Mutations in an antibody Fv against a CDGSH iron-binding protein

The target was the iron-binding zinc finger CDGSH type domain-containing protein.

Target sequence: MSMAEETGTAPAVVIKVVDNGPYQVKGPVRLVDHNGEEYELTGRTQLLCRCGNSAKKPFCDGAHVRTGFAATRAVVEAE

Starting Fv, numbered sequentially along each chain: VH: QVQLVQSGAEVKKPGASVKVSCKAFGYTFTSYYIHWVRQAPGQGLEWVGWINPKSGDTNYAQKFQGRVTMTRDTSISTAYMELSRLRSDDTAVYYCARFDEDDTPFDIWGQGTMVTVSS VL: DIQMTQSPSSVSASVGDRVTIACRASESIGYNLNWYQQRPGKAPQLLIYAAIIQQSGVPSRFSGSGSGTDFTLTINSLQPEDFATYYCQQVGKLPLTFGGGTKLEIK

Backbone model:
Amino acid sequence: MSMAEETGTAPAVVIKVVDNGPYQVKGPVRLVDHNGEEYELTGRTQLLCRCGNSAKKPFCDGAHVRTGFAATRAVVEAE
Amino acid sequence: QVQLVQSGAEVKKPGASVKVSCKAFGYTFTSYYIHWVRQAPGQGLEWVGWINPKSGDTNYAQKFQGRVTMTRDTSISTAYMELSRLRSDDTAVYYCARFDEDDTPFDIWGQGTMVTVSS
Amino acid sequence: DIQMTQSPSSVSASVGDRVTIACRASESIGYNLNWYQQRPGKAPQLLIYAAIIQQSGVPSRFSGSGSGTDFTLTINSLQPEDFATYYCQQVGKLPLTFGGGTKLEIK
């Protein structure tokens, strides 16, 4: 393991796509709106709306449960 | 078959020390922090602190600073919590629980160890 | 320290009822909140993490909502096995702190 590889490695931001639910974003991120203004984020974990029905977009409010949102991993074709 | 198995119940006198063990099974011990949480009889849950088994680093709630020491032995996948200068209000069930920053925090808890401090 | 205020302290309900339990943080914790069920004599069990996400294997009648300072655990169609004590916990800032608990009694 070279010194360049050790010093060049940054902590990964992990985005978990919750089955039938939101994107769970873990790690240090900046979330900006269409004007480039940053949202205030608290803690390491953020939940972002995937279903499109949150009243608090871009943040999840649980609407995916209320609406019965269904989304599973699509089949990935080799390129 | 991921589990945390704790040592058995202890009865101690005021002023003594107790050391509770928490042995991990079925997962990579050094990949998860171990947190300690206690619960006095009929009461709620109170956080004591954590240990990072990989580094040995610890963080203790201020209330326990100076009286608690958390250690681990990675060769046997076991974490320890030692509480000194015991007093009657330390009577509680002591739990260990694992914490993973990249997965589900506190998904696995030990069964608890009752520590009774009485004269 | 972040204080977690949980209400009610106890509730009595019938099988089939809808029960809600509230948890309020003294400052914003974002989504950094967990909900636990604790049966008598047993360790706590994780129900909900990240305020909203149901833990694997937890019945769908359990749901969490809220972010920031105000959070709710909802149990739809209460079952006899749901008689237990429920705790919220913030995991956003050390020291980690728990709500005082809600004891759910089934009639």

All structures and binding outcomes here were predicted by computation, and none came from an assay.

Round 1. Predicted binding under light N32G was improved. The CDR-L1 asparagine had hydrogen-bonded to the backbone of target T42, whereas glycine made no lasting contact. The pose shifted and heavy D103 gained a salt bridge with target K16, so removing the side chain may have let the Fv settle more favorably. This became the baseline.

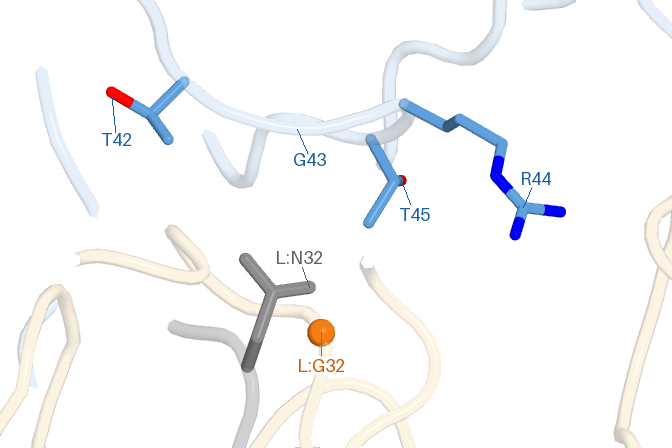
Light N32G beside target T42, G43, R44 and T45, with the old side chain gray, the new one orange and target residues blue. These views use one predicted model apiece and draw its polar contacts as dashes; the text counts only contacts that most of the models share.

Round 2. With light L94I, the modelled binder held the target about as firmly. The pose moved, but neither isomer engaged the target consistently from this CDR-L3 position. The baseline kept leucine.

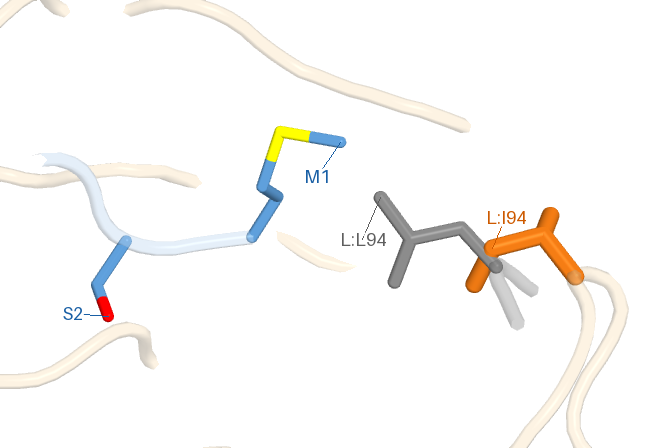
Light L94I with target M1 and S2.

Round 3. Light G30A: a worse binder in the prediction. The CDR-L1 glycine had only grazed target T42, yet with alanine the Fv could not be placed reliably. So faint a contact did not explain the loss, though the loop may have needed glycine's small size or backbone freedom. Glycine stayed.

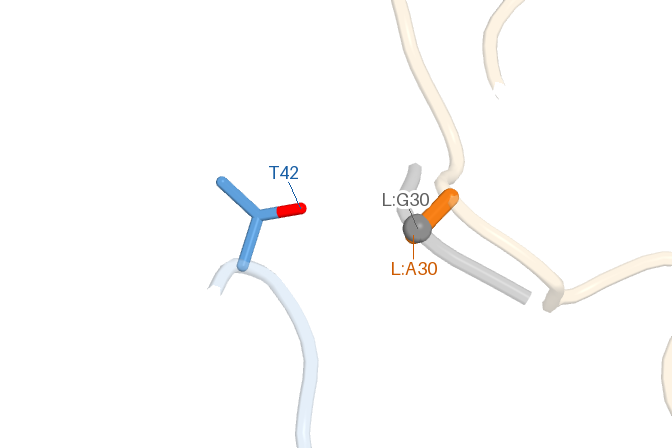
Light G30A with target T42.

Round 4. When the binder took on light I52W and light L94Y, the result was a predicted loss of binding. In CDR-L2, tryptophan kept isoleucine's contacts with target L47, C60 and D61 and also reached G62 and H64, while the tyrosine met target M1. However, the pose shifted and light A50 came off target L47. Added bulk may have disturbed the fit, but neither mutation was tested alone. Both were dropped.

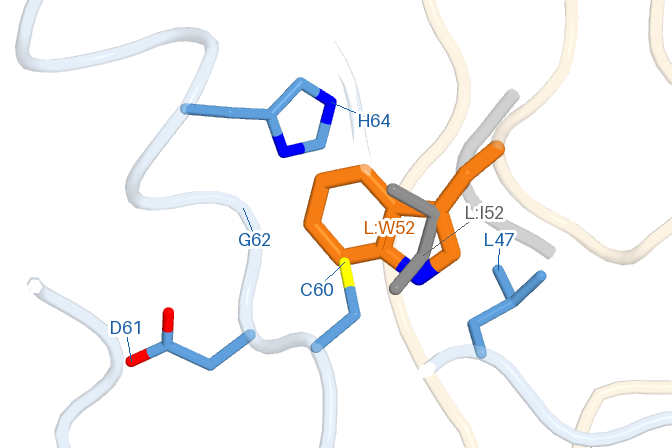
Light I52W with target L47, C60, D61, G62 and H64.

Round 5. Computed binding under light Y31Q was severely impaired. The CDR-L1 tyrosine had rested against target Q46 and L47 and hydrogen-bonded to the target backbone at L47 and C60. Glutamine gave no dependable pose, suggesting that a flexible amide could not replace the ring and its hydroxyl. The baseline stood.

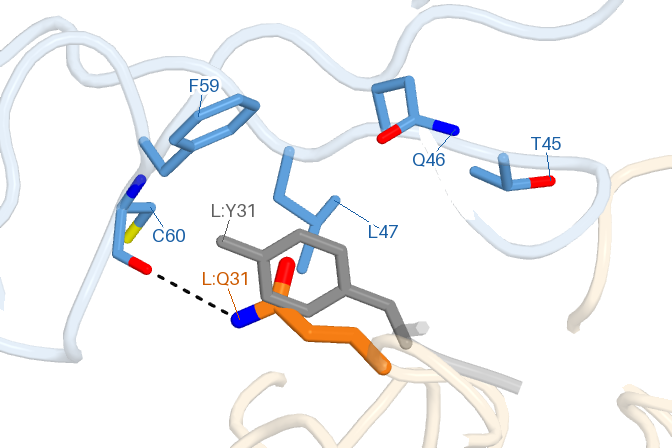
Light Y31Q with target Q46, L47, F59 and C60.

Round 6. With light G92D, the binder was predicted to hold the target more firmly. Where the CDR-L3 glycine had made no stable contact, aspartate lay against target G43 and hydrogen-bonded to the backbone of target R44. As the pose shifted, heavy W50 met target M3, heavy E101 took over from heavy D102 in bonding to target K26, and light I53 left target Q24. The benefit may have come from both the new bond and this rearrangement. The mutation joined the baseline.

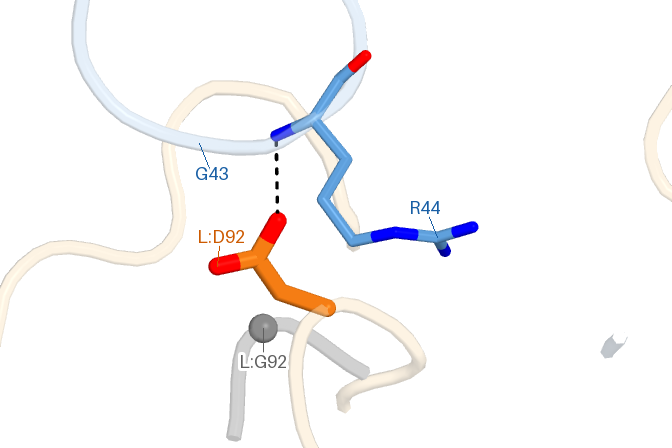
Light G92D with target G43 and R44.

Round 7. Light V91F with light D92Q: a weaker binder, as modelled. Glutamine preserved aspartate's contacts, and phenylalanine, like valine, only brushed the target. Light Y31 gained a bond to the backbone of target L47, but heavy E101 lost its hold on target K26 and light S28 its bond to target T42. Either the extra bulk or the lost charge could have been responsible. Neither mutation was kept.

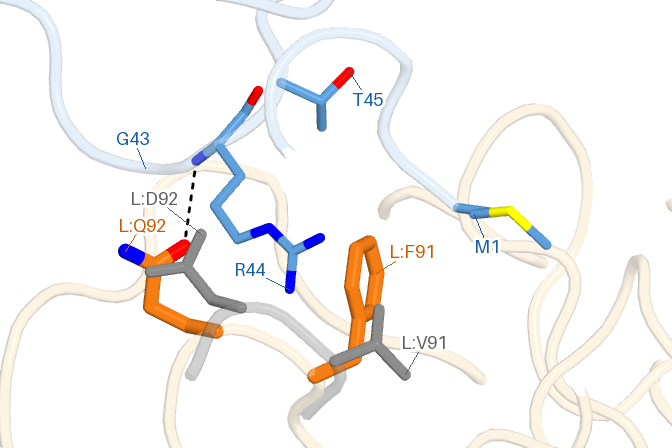
Light V91F and D92Q with target M1, G43, R44 and T45.

Round 8. When the binder took on heavy Y33T, predicted binding was essentially unchanged. Neither residue at this CDR-H1 position touched the target steadily, so there was apparently little to lose. Tyrosine remained.

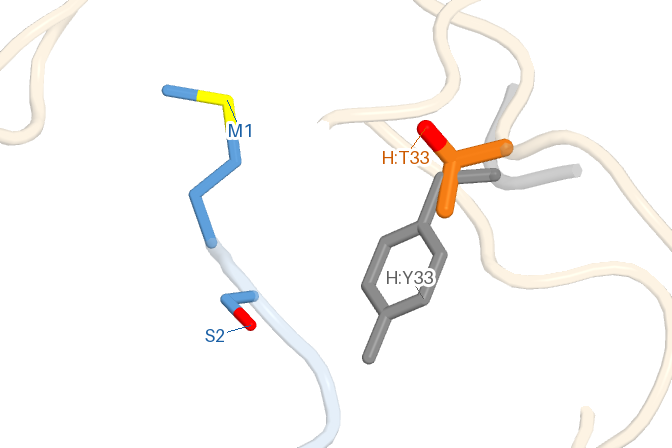
Heavy Y33T with target M1 and S2.

Round 9. Modelled binding under light L96F was improved. The CDR-L3 leucine had made no persistent contact, but phenylalanine reached target M3, and heavy E101 gained a salt bridge with target K26. Aromatic rings sit well against methionine's sulfur-containing side chain, which plausibly contributed. The mutation was carried forward.

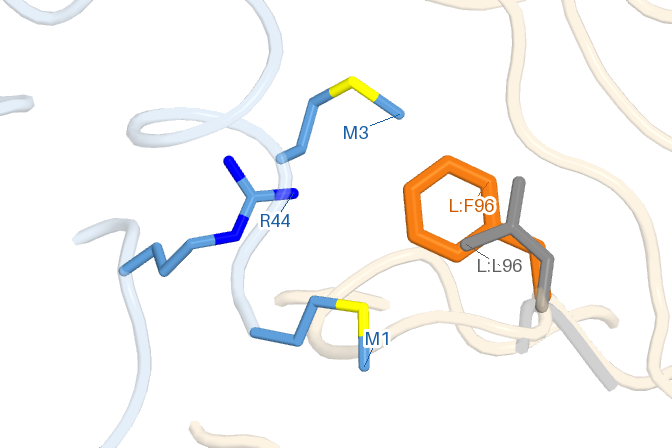
Light L96F with target M1, M3 and R44.

Round 10. With light Y31L, the binder was expected to hold the target far less firmly. Leucine still touched target Q46 and L47 but had no hydroxyl for the backbone of target C60. Light Q54 picked up target V65, while heavy E101 lost its salt bridge with target K26, heavy D102 left target V14, and light S67 lost its bond to target K56. Hydrophobic contact alone seemed insufficient, and tyrosine was retained.

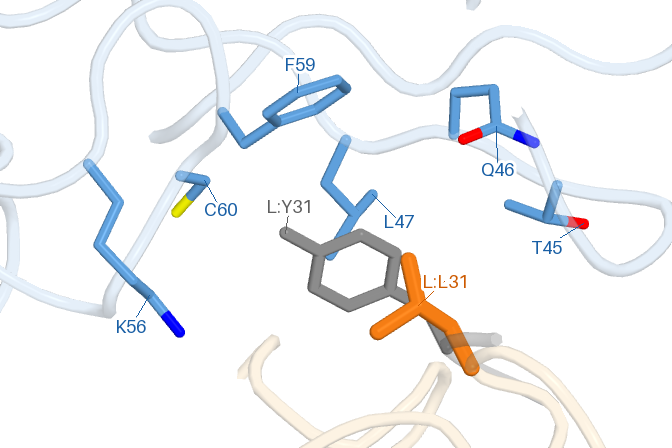
Light Y31L with target Q46, L47, K56 and C60.

Round 11. Heavy E101K: a poorer predicted binder. The CDR-H3 glutamate had formed salt bridges with target K26 and R44. Lysine lost both and lay against target M3 instead, while light V91 lost its bond to target R44. Heavy D102 regained its bond to target K26, but a positive charge between two basic residues probably cost more. The mutation was discarded.

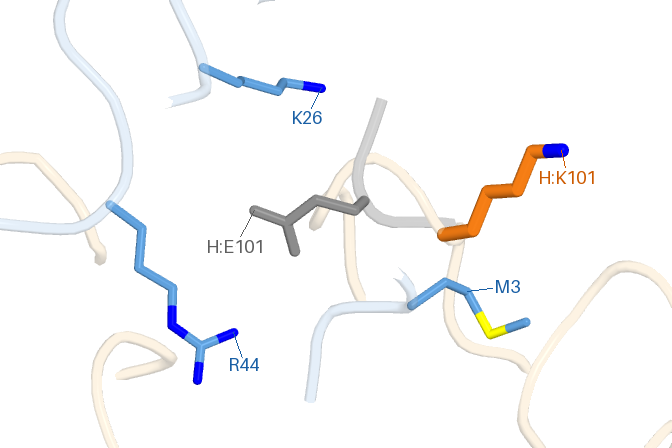
Heavy E101K with target M3, K26 and R44.

Round 12. When the binder took on heavy T104D and light G32D, computed binding stayed about level. In CDR-H3, heavy D104 turned a glancing contact with target K16 into a salt bridge. Light D32, unlike glycine, pressed against target G43 and R44 and hydrogen-bonded to R44 and T45. Meanwhile, heavy E101 lost its salt bridge with target K26, and light D92 its bond to the backbone of target R44. Gains and losses may have cancelled, and the baseline was unchanged.

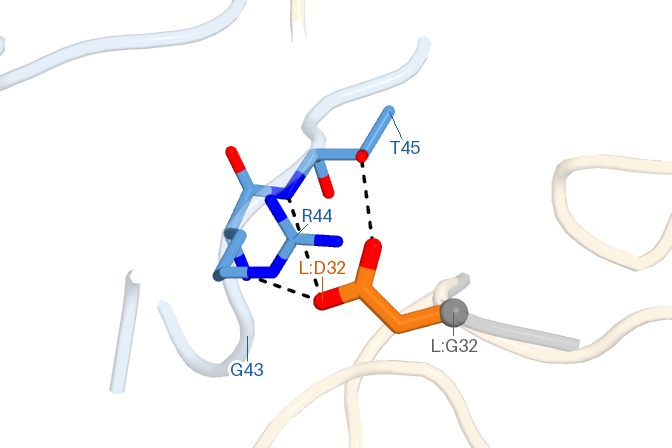
Light G32D with target G43, R44 and T45.

Round 13. Predicted binding under light Y31H was greatly impaired. No trustworthy pose emerged to replace tyrosine's contacts with target Q46, L47 and C60. Histidine is aromatic but shorter and more polar, and probably could not supply both the packing and the reach to the backbone. The mutation was set aside.

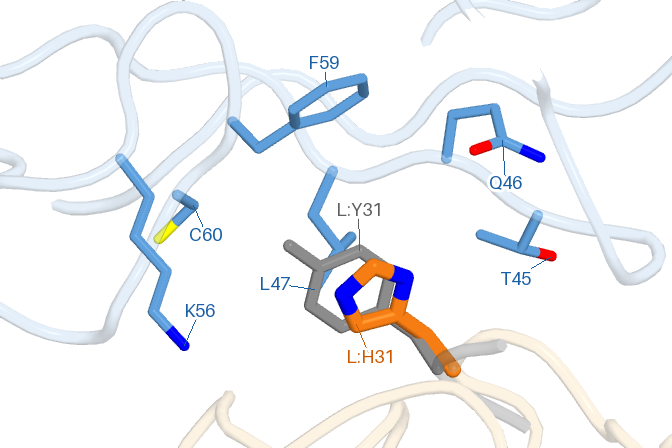
Light Y31H with target Q46, L47, F59 and C60.

Round 14. With heavy E101D and light G32D, the modelled binder gripped the target more firmly. The shorter heavy D101 kept the salt bridges with target K26 and R44 and also touched target M3, as did heavy Y33. Light D32 again lay against target G43 and R44, bonding to the backbone of R44 and T45 and to the T45 side chain, while light D92 gave up its earlier contacts there. Keeping the bridge to target K26 may have distinguished this pair from round 12, though neither mutation could be credited alone. Both entered the baseline.

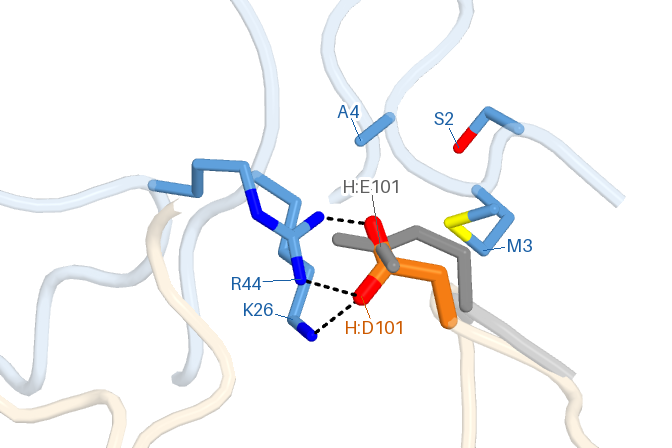
Heavy E101D with target M3, K26 and R44.

Round 15. Light D32N: a much worse binder by prediction. Asparagine still touched target R44 and bonded to target T45, but lost the contact with target G43 and the bonds to the target backbone. Light D92 recovered its bond to the backbone of target R44 without making up the difference. A carboxylate accepts hydrogen bonds at both oxygens and complements a nearby arginine, which likely suited this loop better than a neutral amide. Aspartate stayed.

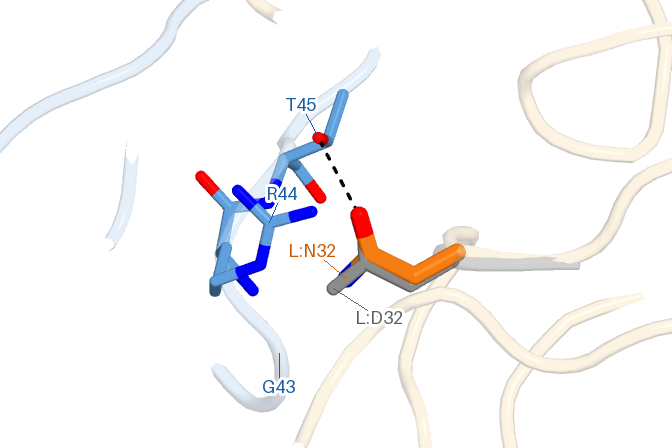
Light D32N with target G43, R44 and T45.

Round 16. When the binder took on heavy F99I, the computed result was a loss of binding. The CDR-H3 phenylalanine had leaned on target M3, while isoleucine found no steady partner. Light F96 also lost target M3, heavy D102 left target V14, and heavy D103 lost its salt bridge with target K16. The ring may therefore have supported its neighbors, and it was retained.

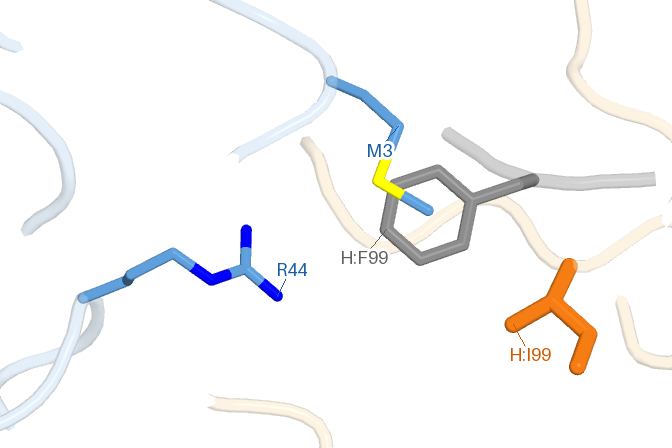
Heavy F99I with target M3 and R44.

The best design was the baseline from round 14, carrying heavy E101D and light N32D (by way of glycine), G92D and L96F. It was predicted to bind far better than the start, with moderate confidence in its modelled interface.

Final Fv: VH: QVQLVQSGAEVKKPGASVKVSCKAFGYTFTSYYIHWVRQAPGQGLEWVGWINPKSGDTNYAQKFQGRVTMTRDTSISTAYMELSRLRSDDTAVYYCARFDDDDTPFDIWGQGTMVTVSS VL: DIQMTQSPSSVSASVGDRVTIACRASESIGYDLNWYQQRPGKAPQLLIYAAIIQQSGVPSRFSGSGSGTDFTLTINSLQPEDFATYYCQQVDKLPFTFGGGTKLEIK

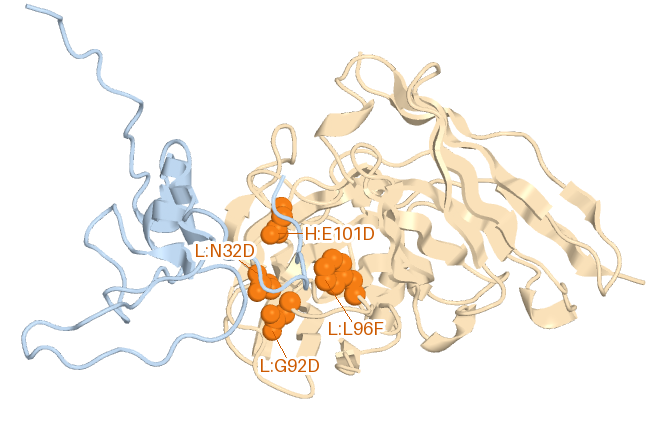
The whole final complex, with the target pale blue, the binder pale orange and side chains that differ from the start as orange spheres.

Overall, the predictions favored tyrosine at light 31, lying against target Q46 and L47 and bonding to the backbone of target C60. They favored aspartate at light 32 for the target loop from G43 to T45, another aspartate nearby at light 92, and an acid at heavy 101 between target K26 and R44. Target M3 was best served by aromatic rings at heavy 99 and light 96, accompanied by heavy Y33 and W50. Light A50, I52 and I53 provided a compact hydrophobic patch over target L47, and heavy D103 paired with target K16.

The predictions disfavored glutamine, leucine or histidine at light 31, asparagine at light 32, alanine at light 30, a positive charge at heavy 101 and loss of the ring at heavy 99. Larger aromatics at light 52, 91 and 94 also appeared in weaker predicted binders, although only in paired mutations. New contacts did not guarantee a predicted gain when established ones were lost alongside them.